# A minibinder against peroxynitrite isomerase 1

The target is peroxynitrite isomerase 1 from Actinomycetota.

Target sequence: MVAPVPLHPDVVALAPLLGVWVGEGTGEYPTVPSFAYTEEITFGHVGKPFLSYVQRTRAADDGRPLHSETGYVRSPAPHCVEWILAHPTGITEILEGILERIVTGEGDTLRIDVESTAVGRSASAKEVSAVGRTIELAGDTLTYSVRMAAVGMPLQHHLSAVLHRA

Starting binder: QLRAALRRYGLAEYHPGEFNPVYMYGLRELGPSGNVTEDNVREATREAFERFEYPPLPPEKFEAAVLVFLELIREEVAKRAARAAQ

A model of the two together, with the target as the first chain:
Amino acid sequence: MVAPVPLHPDVVALAPLLGVWVGEGTGEYPTVPSFAYTEEITFGHVGKPFLSYVQRTRAADDGRPLHSETGYVRSPAPHCVEWILAHPTGITEILEGILERIVTGEGDTLRIDVESTAVGRSASAKEVSAVGRTIELAGDTLTYSVRMAAVGMPLQHHLSAVLHRA
Amino acid sequence: QLRAALRRYGLAEYHPGEFNPVYMYGLRELGPSGNVTEDNVREATREAFERFEYPPLPPEKFEAAVLVFLELIREEVAKRAARAAQ
């Protein structure tokens, strides 16, 4: 096995994200019944100024595949985070926001709070107009929430999950 | 966008990535109320600089940055209001 490539300086603050995360989440939205899912997220790198991101979910009840997405995370300046995403549903997202390290007596929390600055849609994709995400990582626990404005609904809570490092 | 606004207000020498978190902080603090004024944008900008431990700007550059953020936050709030009215 080739020795690991050093992490690019631009993304050192994102290093706690690296690896595989497994856990569970729930989803809700006014237009659909509430649901539960299992999730796997992988963050990686190749020594360039970005991380790779891959995510998959399965329905908690029968294990059927639900959603996946892939993309990149960038931090071109301190406290700046950009998340570029593609969805198989015909949606792309450019999310931008704030990266912070919150130090407490119990340890460090990495917090990412982003909102969409662009949402792309193929002609056949369902309407999605805005997305927001909050991610918190403390030790080996990663939690997130997703807000979404879609199908005529205003921006509101859609997904939340708790994952642990695999 | 942020880069173009920075250029229009005489801030082209600054990296947009350093200012984007300040803009997003202001949008997060002021966007939900929809009441976006120069004074509360100035205060949010000052808070963000302190929170992120950014070095101070020359006074006239700081005021120019406040105007950039005021313009962008107002545009985004208007966009959100138009979306909600659909």

All structures and binding effects described here come from computation rather than experiment.

## The face over target C80 and I98

Trial 1, F52→Y + R83→K, was predicted to diminish binding sharply. In the starting binder, F52 on helix 3 lay against target H79, I98 and E100, while R83 on helix 4 grazed target S129, A130 and A149. The mutant could not be placed on the target with confidence, so its contacts offered no explanation. The starting design remained the running best.

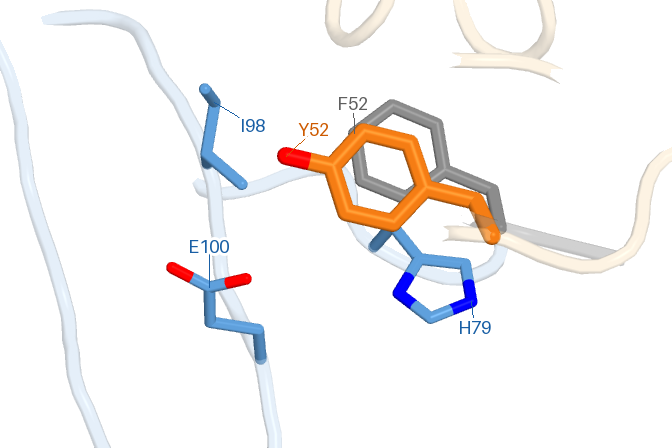
F52→Y beside target H79, I98 and E100, with the old side chain gray, the new one orange and target residues blue. Here and below, any dashes link polar atoms that lie close in one sampled model; the text follows the consensus of the predictions, so the two can differ.

In trial 2, Q1→G + N20→T, computed binding went up, and the pair was carried forward. Binder position 1 made no lasting target contact in either form. On helix 2, N20 had hydrogen-bonded to target E96, whereas T20 nestled against target C80. Threonine's methyl group may suit that cysteine, though neither mutation was tested alone.

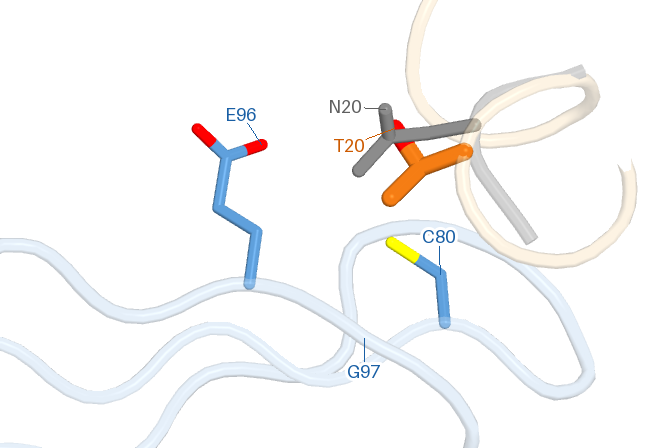
N20→T with target C80, E96 and G97.

Trial 3, P21→V, was expected to enhance affinity and became the running best. On helix 2, the proline had rested on target H79 and C80. Valine kept the C80 contact, and binder R28 gained a salt bridge to target E100. Valine restores the backbone NH that proline lacks, which may have let the helix settle differently.

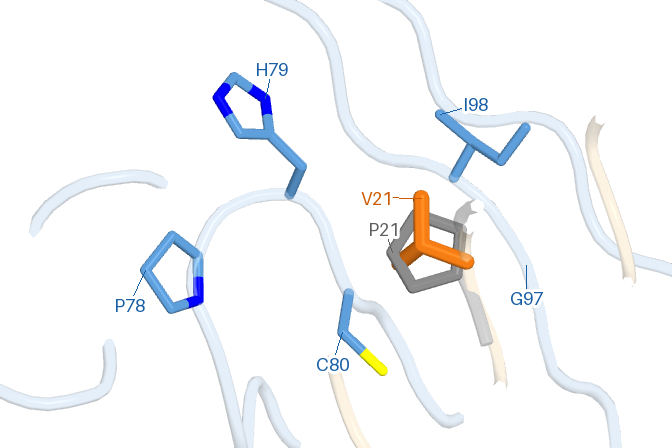
P21→V among target P78, H79, C80, G97 and I98.

With T20→R, trial 4 came out behind in the prediction and was dropped. T20 in the running best touched both C80 and E96 of the target. Arginine formed a salt bridge with E96 but left C80, and binder H15 gained a hydrogen bond to the target's P76 backbone. Perhaps the new charge pair could not repay the loss of a compact fit.

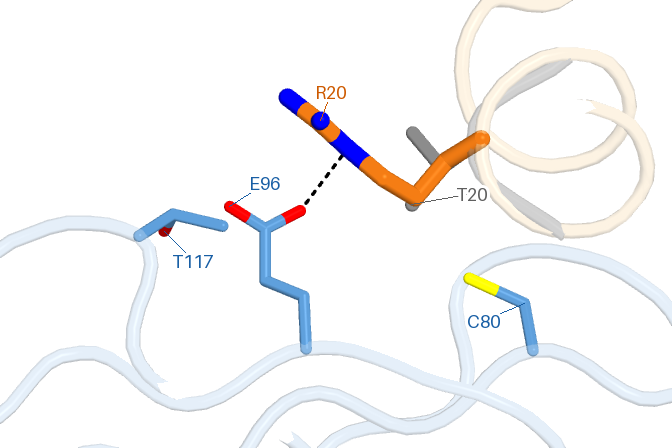
T20→R near target C80, E96 and T117.

## The flanking salt bridges and the target's P76 loop

Trial 5, Y25→W + R80→N, left computed binding about level and was not kept. On helix 2, tryptophan leaned more fully on target I98 than tyrosine had, while on helix 4 asparagine gave up R80's salt bridge to target E115. Binder H15 bonded to the target's P76 backbone, and binder M24 reached target E115. Gains and losses may have cancelled, or each may have mattered little.

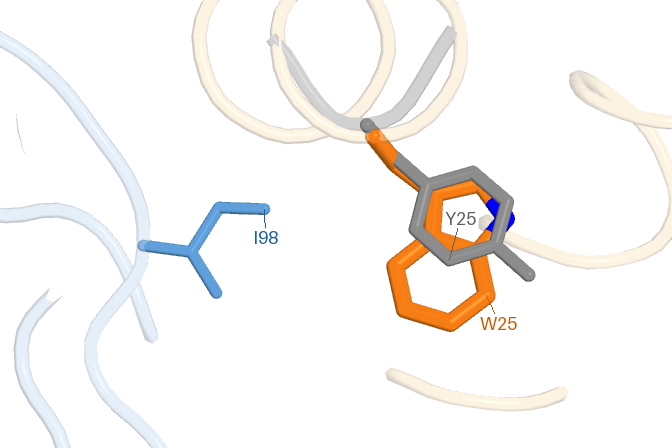
Y25→W next to target I98.

Predicted affinity was also essentially unchanged by R51→M + A84→D in trial 6, so the running best stood. Methionine on helix 3 lost R51's salt bridge to target E100, and binder F52 slipped off E100 too. Position 84, on helix 4, only brushed target P154 either way. The bridge seemed dispensable, possibly because binder R28 also paired with E100.

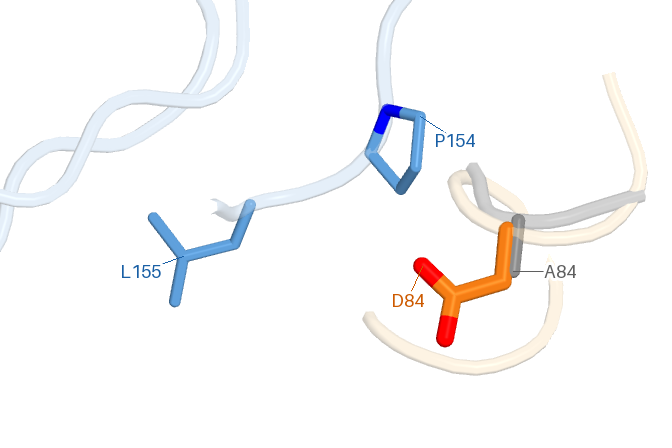
A84→D near target P154 and L155.

Trial 7, G17→Y + F52→Y, was predicted to diminish binding and was set aside. G17 on helix 2 had skimmed target A77 and C80; tyrosine there lay against target P76 and A77. Y52 stayed on target H79 and I98 and exchanged packing on E100 for a hydrogen bond. Binder M24 reached target E115, and binder R83 gained a salt bridge to target E127 and a hydrogen bond to the target's M153 backbone. These added contacts did not explain the decline.

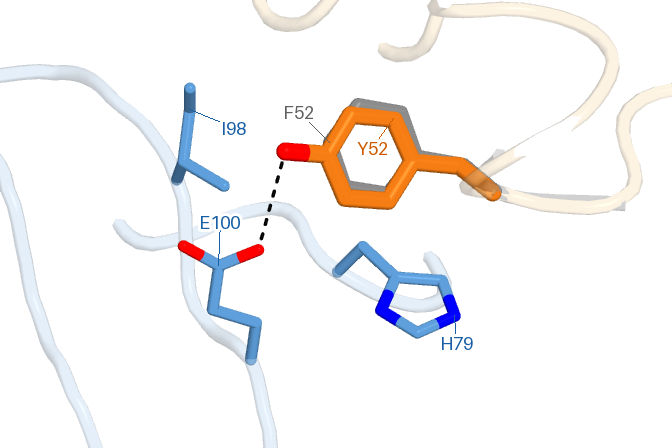
F52→Y with target H79, I98 and E100.

Computed binding fell steeply in trial 8, G17→F + R83→A, and the pair was discarded. Phenylalanine covered target P76 and A77, which glycine had hardly reached, and binder M24 again met target E115. Alanine lost R83's faint contacts with target S129, A130 and A149. A ring at position 17 might crowd the target loop, but the R83 mutation could also have contributed.

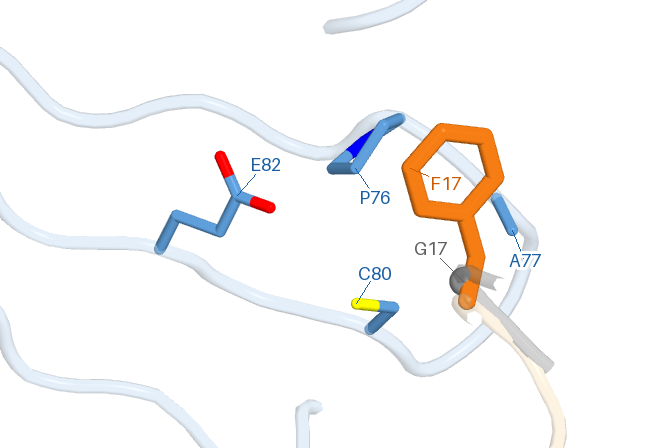
G17→F beside target P76, A77, C80 and E82.

Trial 9, M24→T + R28→H, was expected to reduce affinity and was not adopted. Both sites lie on helix 2. M24 had stretched across target E96, G97 and I98, but the shorter threonine missed E96. R28's salt bridges to target E100 and D113 gave way to histidine resting on D113 and E115, with a hydrogen bond to the latter. Binder V21 also touched target H79, and binder R80 came near the like-charged target R147. Lost reach and lost charge pairing were both plausible causes.

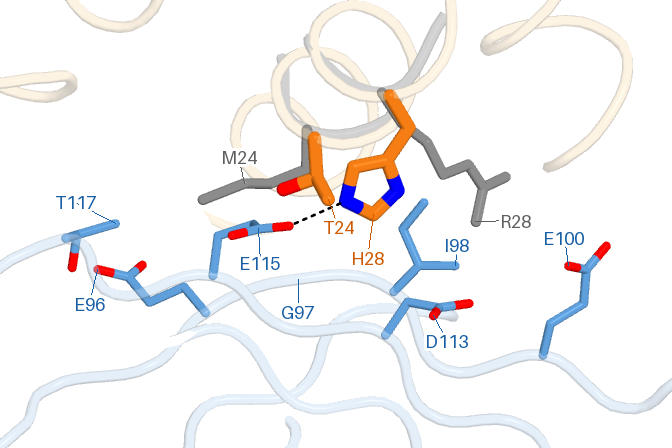
M24→T + R28→H over target E96, G97, I98, E100, D113 and E115.

In trial 10, G17→Y + Q86→L came out far behind the running best in the prediction and was dropped. Tyrosine again pressed on target P76 and A77, while leucine at the binder's C-terminus lost glutamine's glancing contact with target G152. So small a contact loss pointed toward position 17, without proving it responsible.

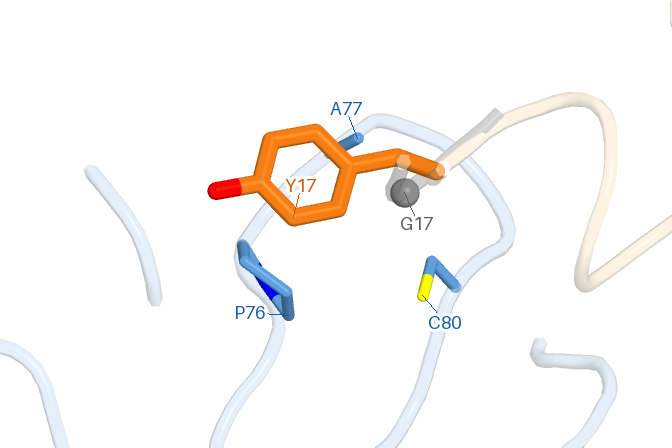
G17→Y near target P76, A77 and C80.

L27→H + R51→K, in trial 11, made little difference to computed binding and was not retained. On helix 2, histidine just grazed target E115, as leucine had. Lysine preserved the salt bridge to target E100, though binder F52 lost its contact there. Together with trial 6, this suggested that position 51 was tolerant.

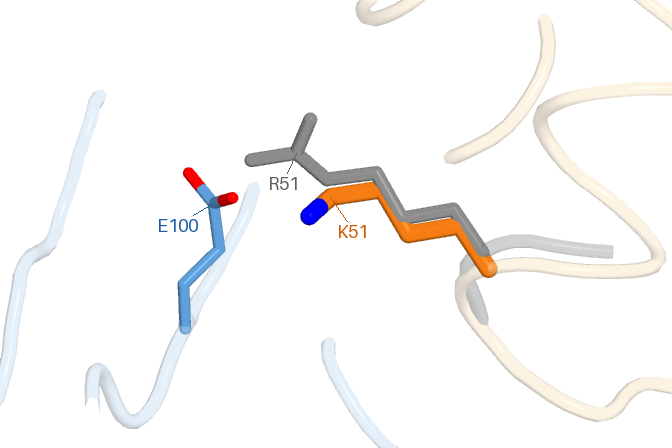
R51→K facing target E100.

## Helix 2 and the binder's loops

Trial 12, T20→S, came out about even in the prediction, and threonine stayed. Serine replaced threonine's packing against target C80 and E96 with a hydrogen bond to E96. The C80 contact was therefore not essential, and a small hydroxyl-bearing side chain may be what this position favors.

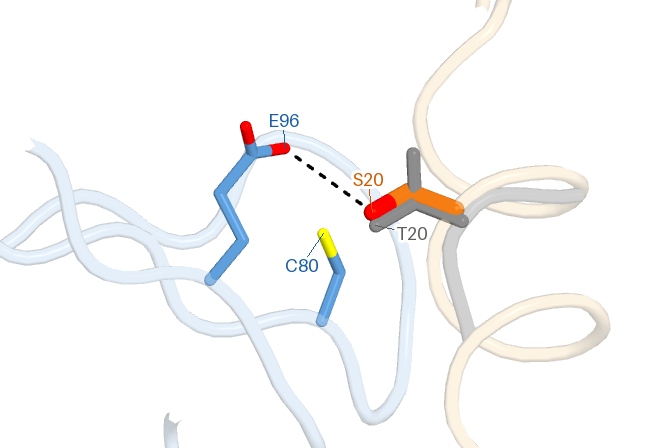
T20→S with target C80 and E96.

A large drop in computed binding followed M24→L + Y54→F in trial 13, leaving the running best in place. Leucine covered the same target residues as methionine: E96, G97 and I98. In the loop after helix 3, phenylalanine lacked the hydroxyl that had bonded Y54 to the target's P78 backbone, and only skimmed P78 and H79. Binder T20 left target E96, while binder V21 gained target H79. The missing hydrogen bond was the most visible suspect, although branched leucine may also have fitted less well than flexible methionine.

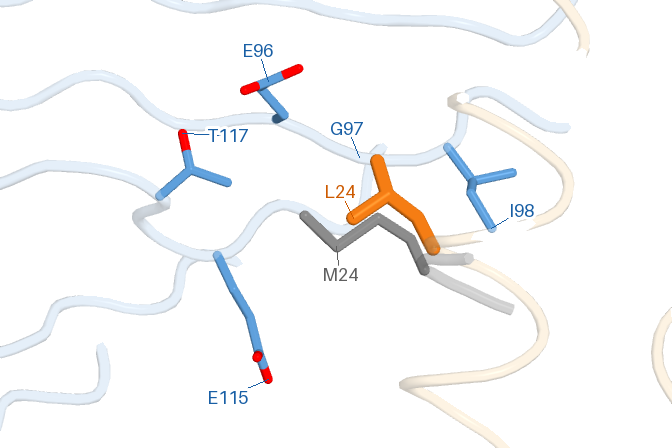
M24→L over target E96, G97, I98, E115 and T117.

Trial 14, H15→F + T20→V, was predicted to diminish binding and was not carried forward. In the loop before helix 2, phenylalanine lay on target P76 and A77, where histidine had only brushed P76. Valine lost threonine's hold on target C80 and made just light contact with E96 and G97, while binder V21 gained target H79. Since valine resembles threonine without its hydroxyl, this fitted the idea from trial 12, though H15→F clouded the comparison.

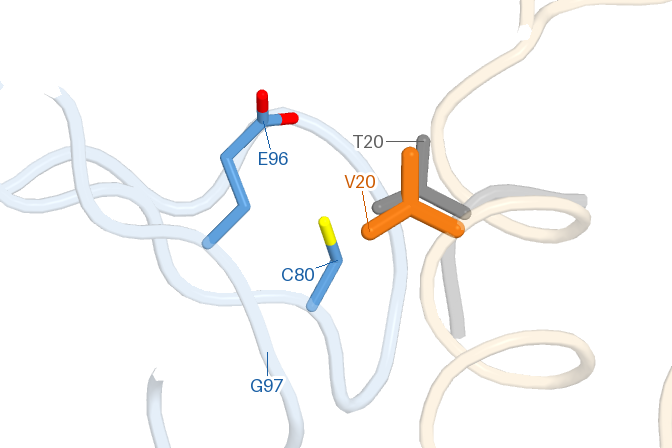
T20→V near target C80, E96 and G97.

## The margins of the contact patch

In trial 15, F19→M + I73→L was predicted to boost binding and became the running best. Neither position, on helices 2 and 4 respectively, held a steady target contact before or after. Elsewhere, binder H15 hydrogen-bonded to the target's P76 backbone and settled against A77, and binder M24 reached target E115. Altered packing within the binder may have adjusted its fit. Similar contacts had appeared in trial 5 without a predicted benefit, however, so they were at best a partial explanation.

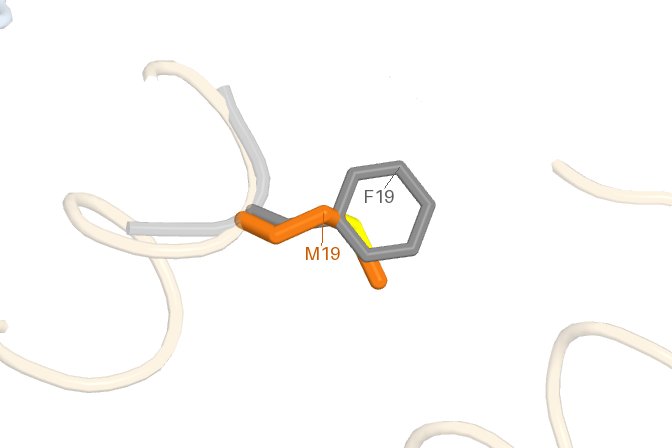
F19→M, with no target residue close enough to be drawn.

Trial 16, L27→K, was expected to reduce affinity greatly and was discarded. Leucine had scarcely touched target E115, and lysine formed a salt bridge with it. However, binder R80 lost its own bridge to E115, and binder M24 came away from target E96 and G97, while binder V21 gained target I98. Unlike histidine in trial 11, the fully charged lysine apparently competed for E115 and unsettled the central packing.

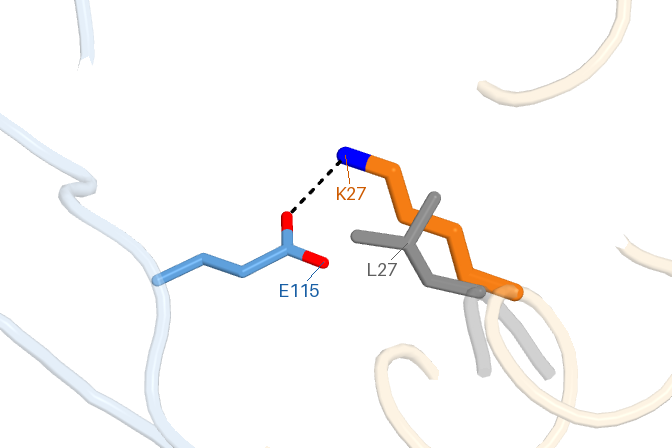
L27→K facing target E115.

With G17→V + R80→L in trial 17, computed binding went down sharply, and the running best was unchanged. Valine pushed against target P76, A77 and C80, and binder H15 lost its hydrogen bond and packing on that loop. Leucine gave up the salt bridge to target E115 and merely grazed L155. Losing that bridge had been tolerated in trial 5, so crowding at position 17 seemed the likelier cause.

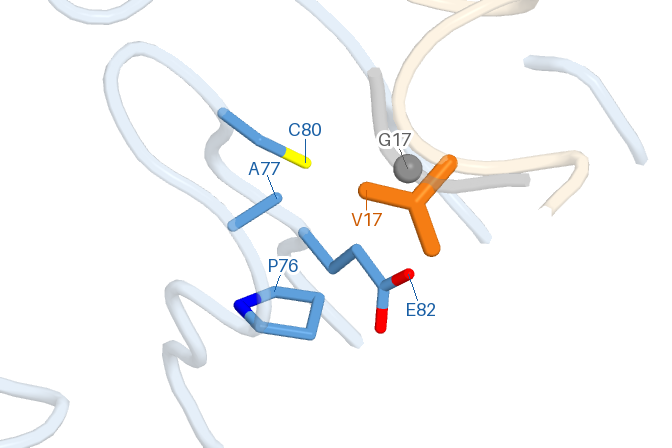
G17→V beside target P76, A77, C80 and E82.

## The whole interface

The best design overall came from trial 15 and carried Q1→G + F19→M + N20→T + P21→V + I73→L. It came out far ahead of the start in the prediction, with a confidently modelled interface.

Final binder: GLRAALRRYGLAEYHPGEMTVVYMYGLRELGPSGNVTEDNVREATREAFERFEYPPLPPEKFEAAVLVFLELLREEVAKRAARAAQ

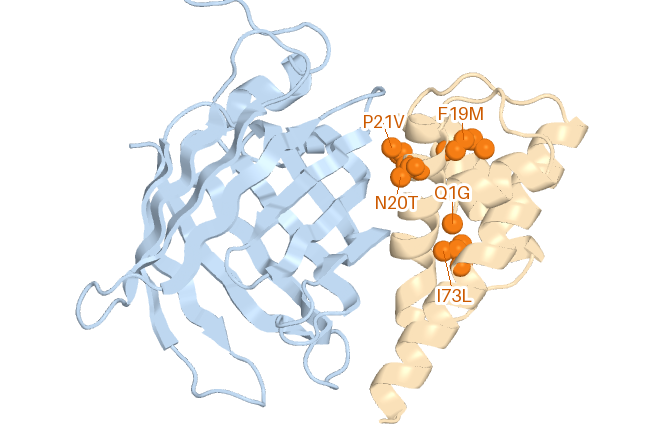
The final complex, with the target pale blue, the binder pale orange and side chains that differ from the start shown as orange spheres.

The predictions favor a binder whose helix 2 lies closely on the target strands at C80 and E96 to I98. That means threonine or serine at position 20 beside E96, valine rather than proline at 21 on C80, and methionine at 24 spanning E96, G97, I98 and E115. Aromatic side chains at binder positions 25 and 52 cover target I98, with phenylalanine at 52 also meeting H79.

Around this patch, the favored design uses binder H15 and Y54 to hydrogen-bond to the target backbone at P76 and P78, and binder R28 to pair with target E100 and D113. The salt bridges from binder R51 and R80 appear more negotiable.

The predictions argue against arginine at position 20 and lysine at 27, even though each made a new salt bridge. Less firmly, because these mutations always came in pairs, they disfavor anything larger than glycine at 17, valine at 20, tyrosine at 52, and replacing M24, R28, Y54 or R83.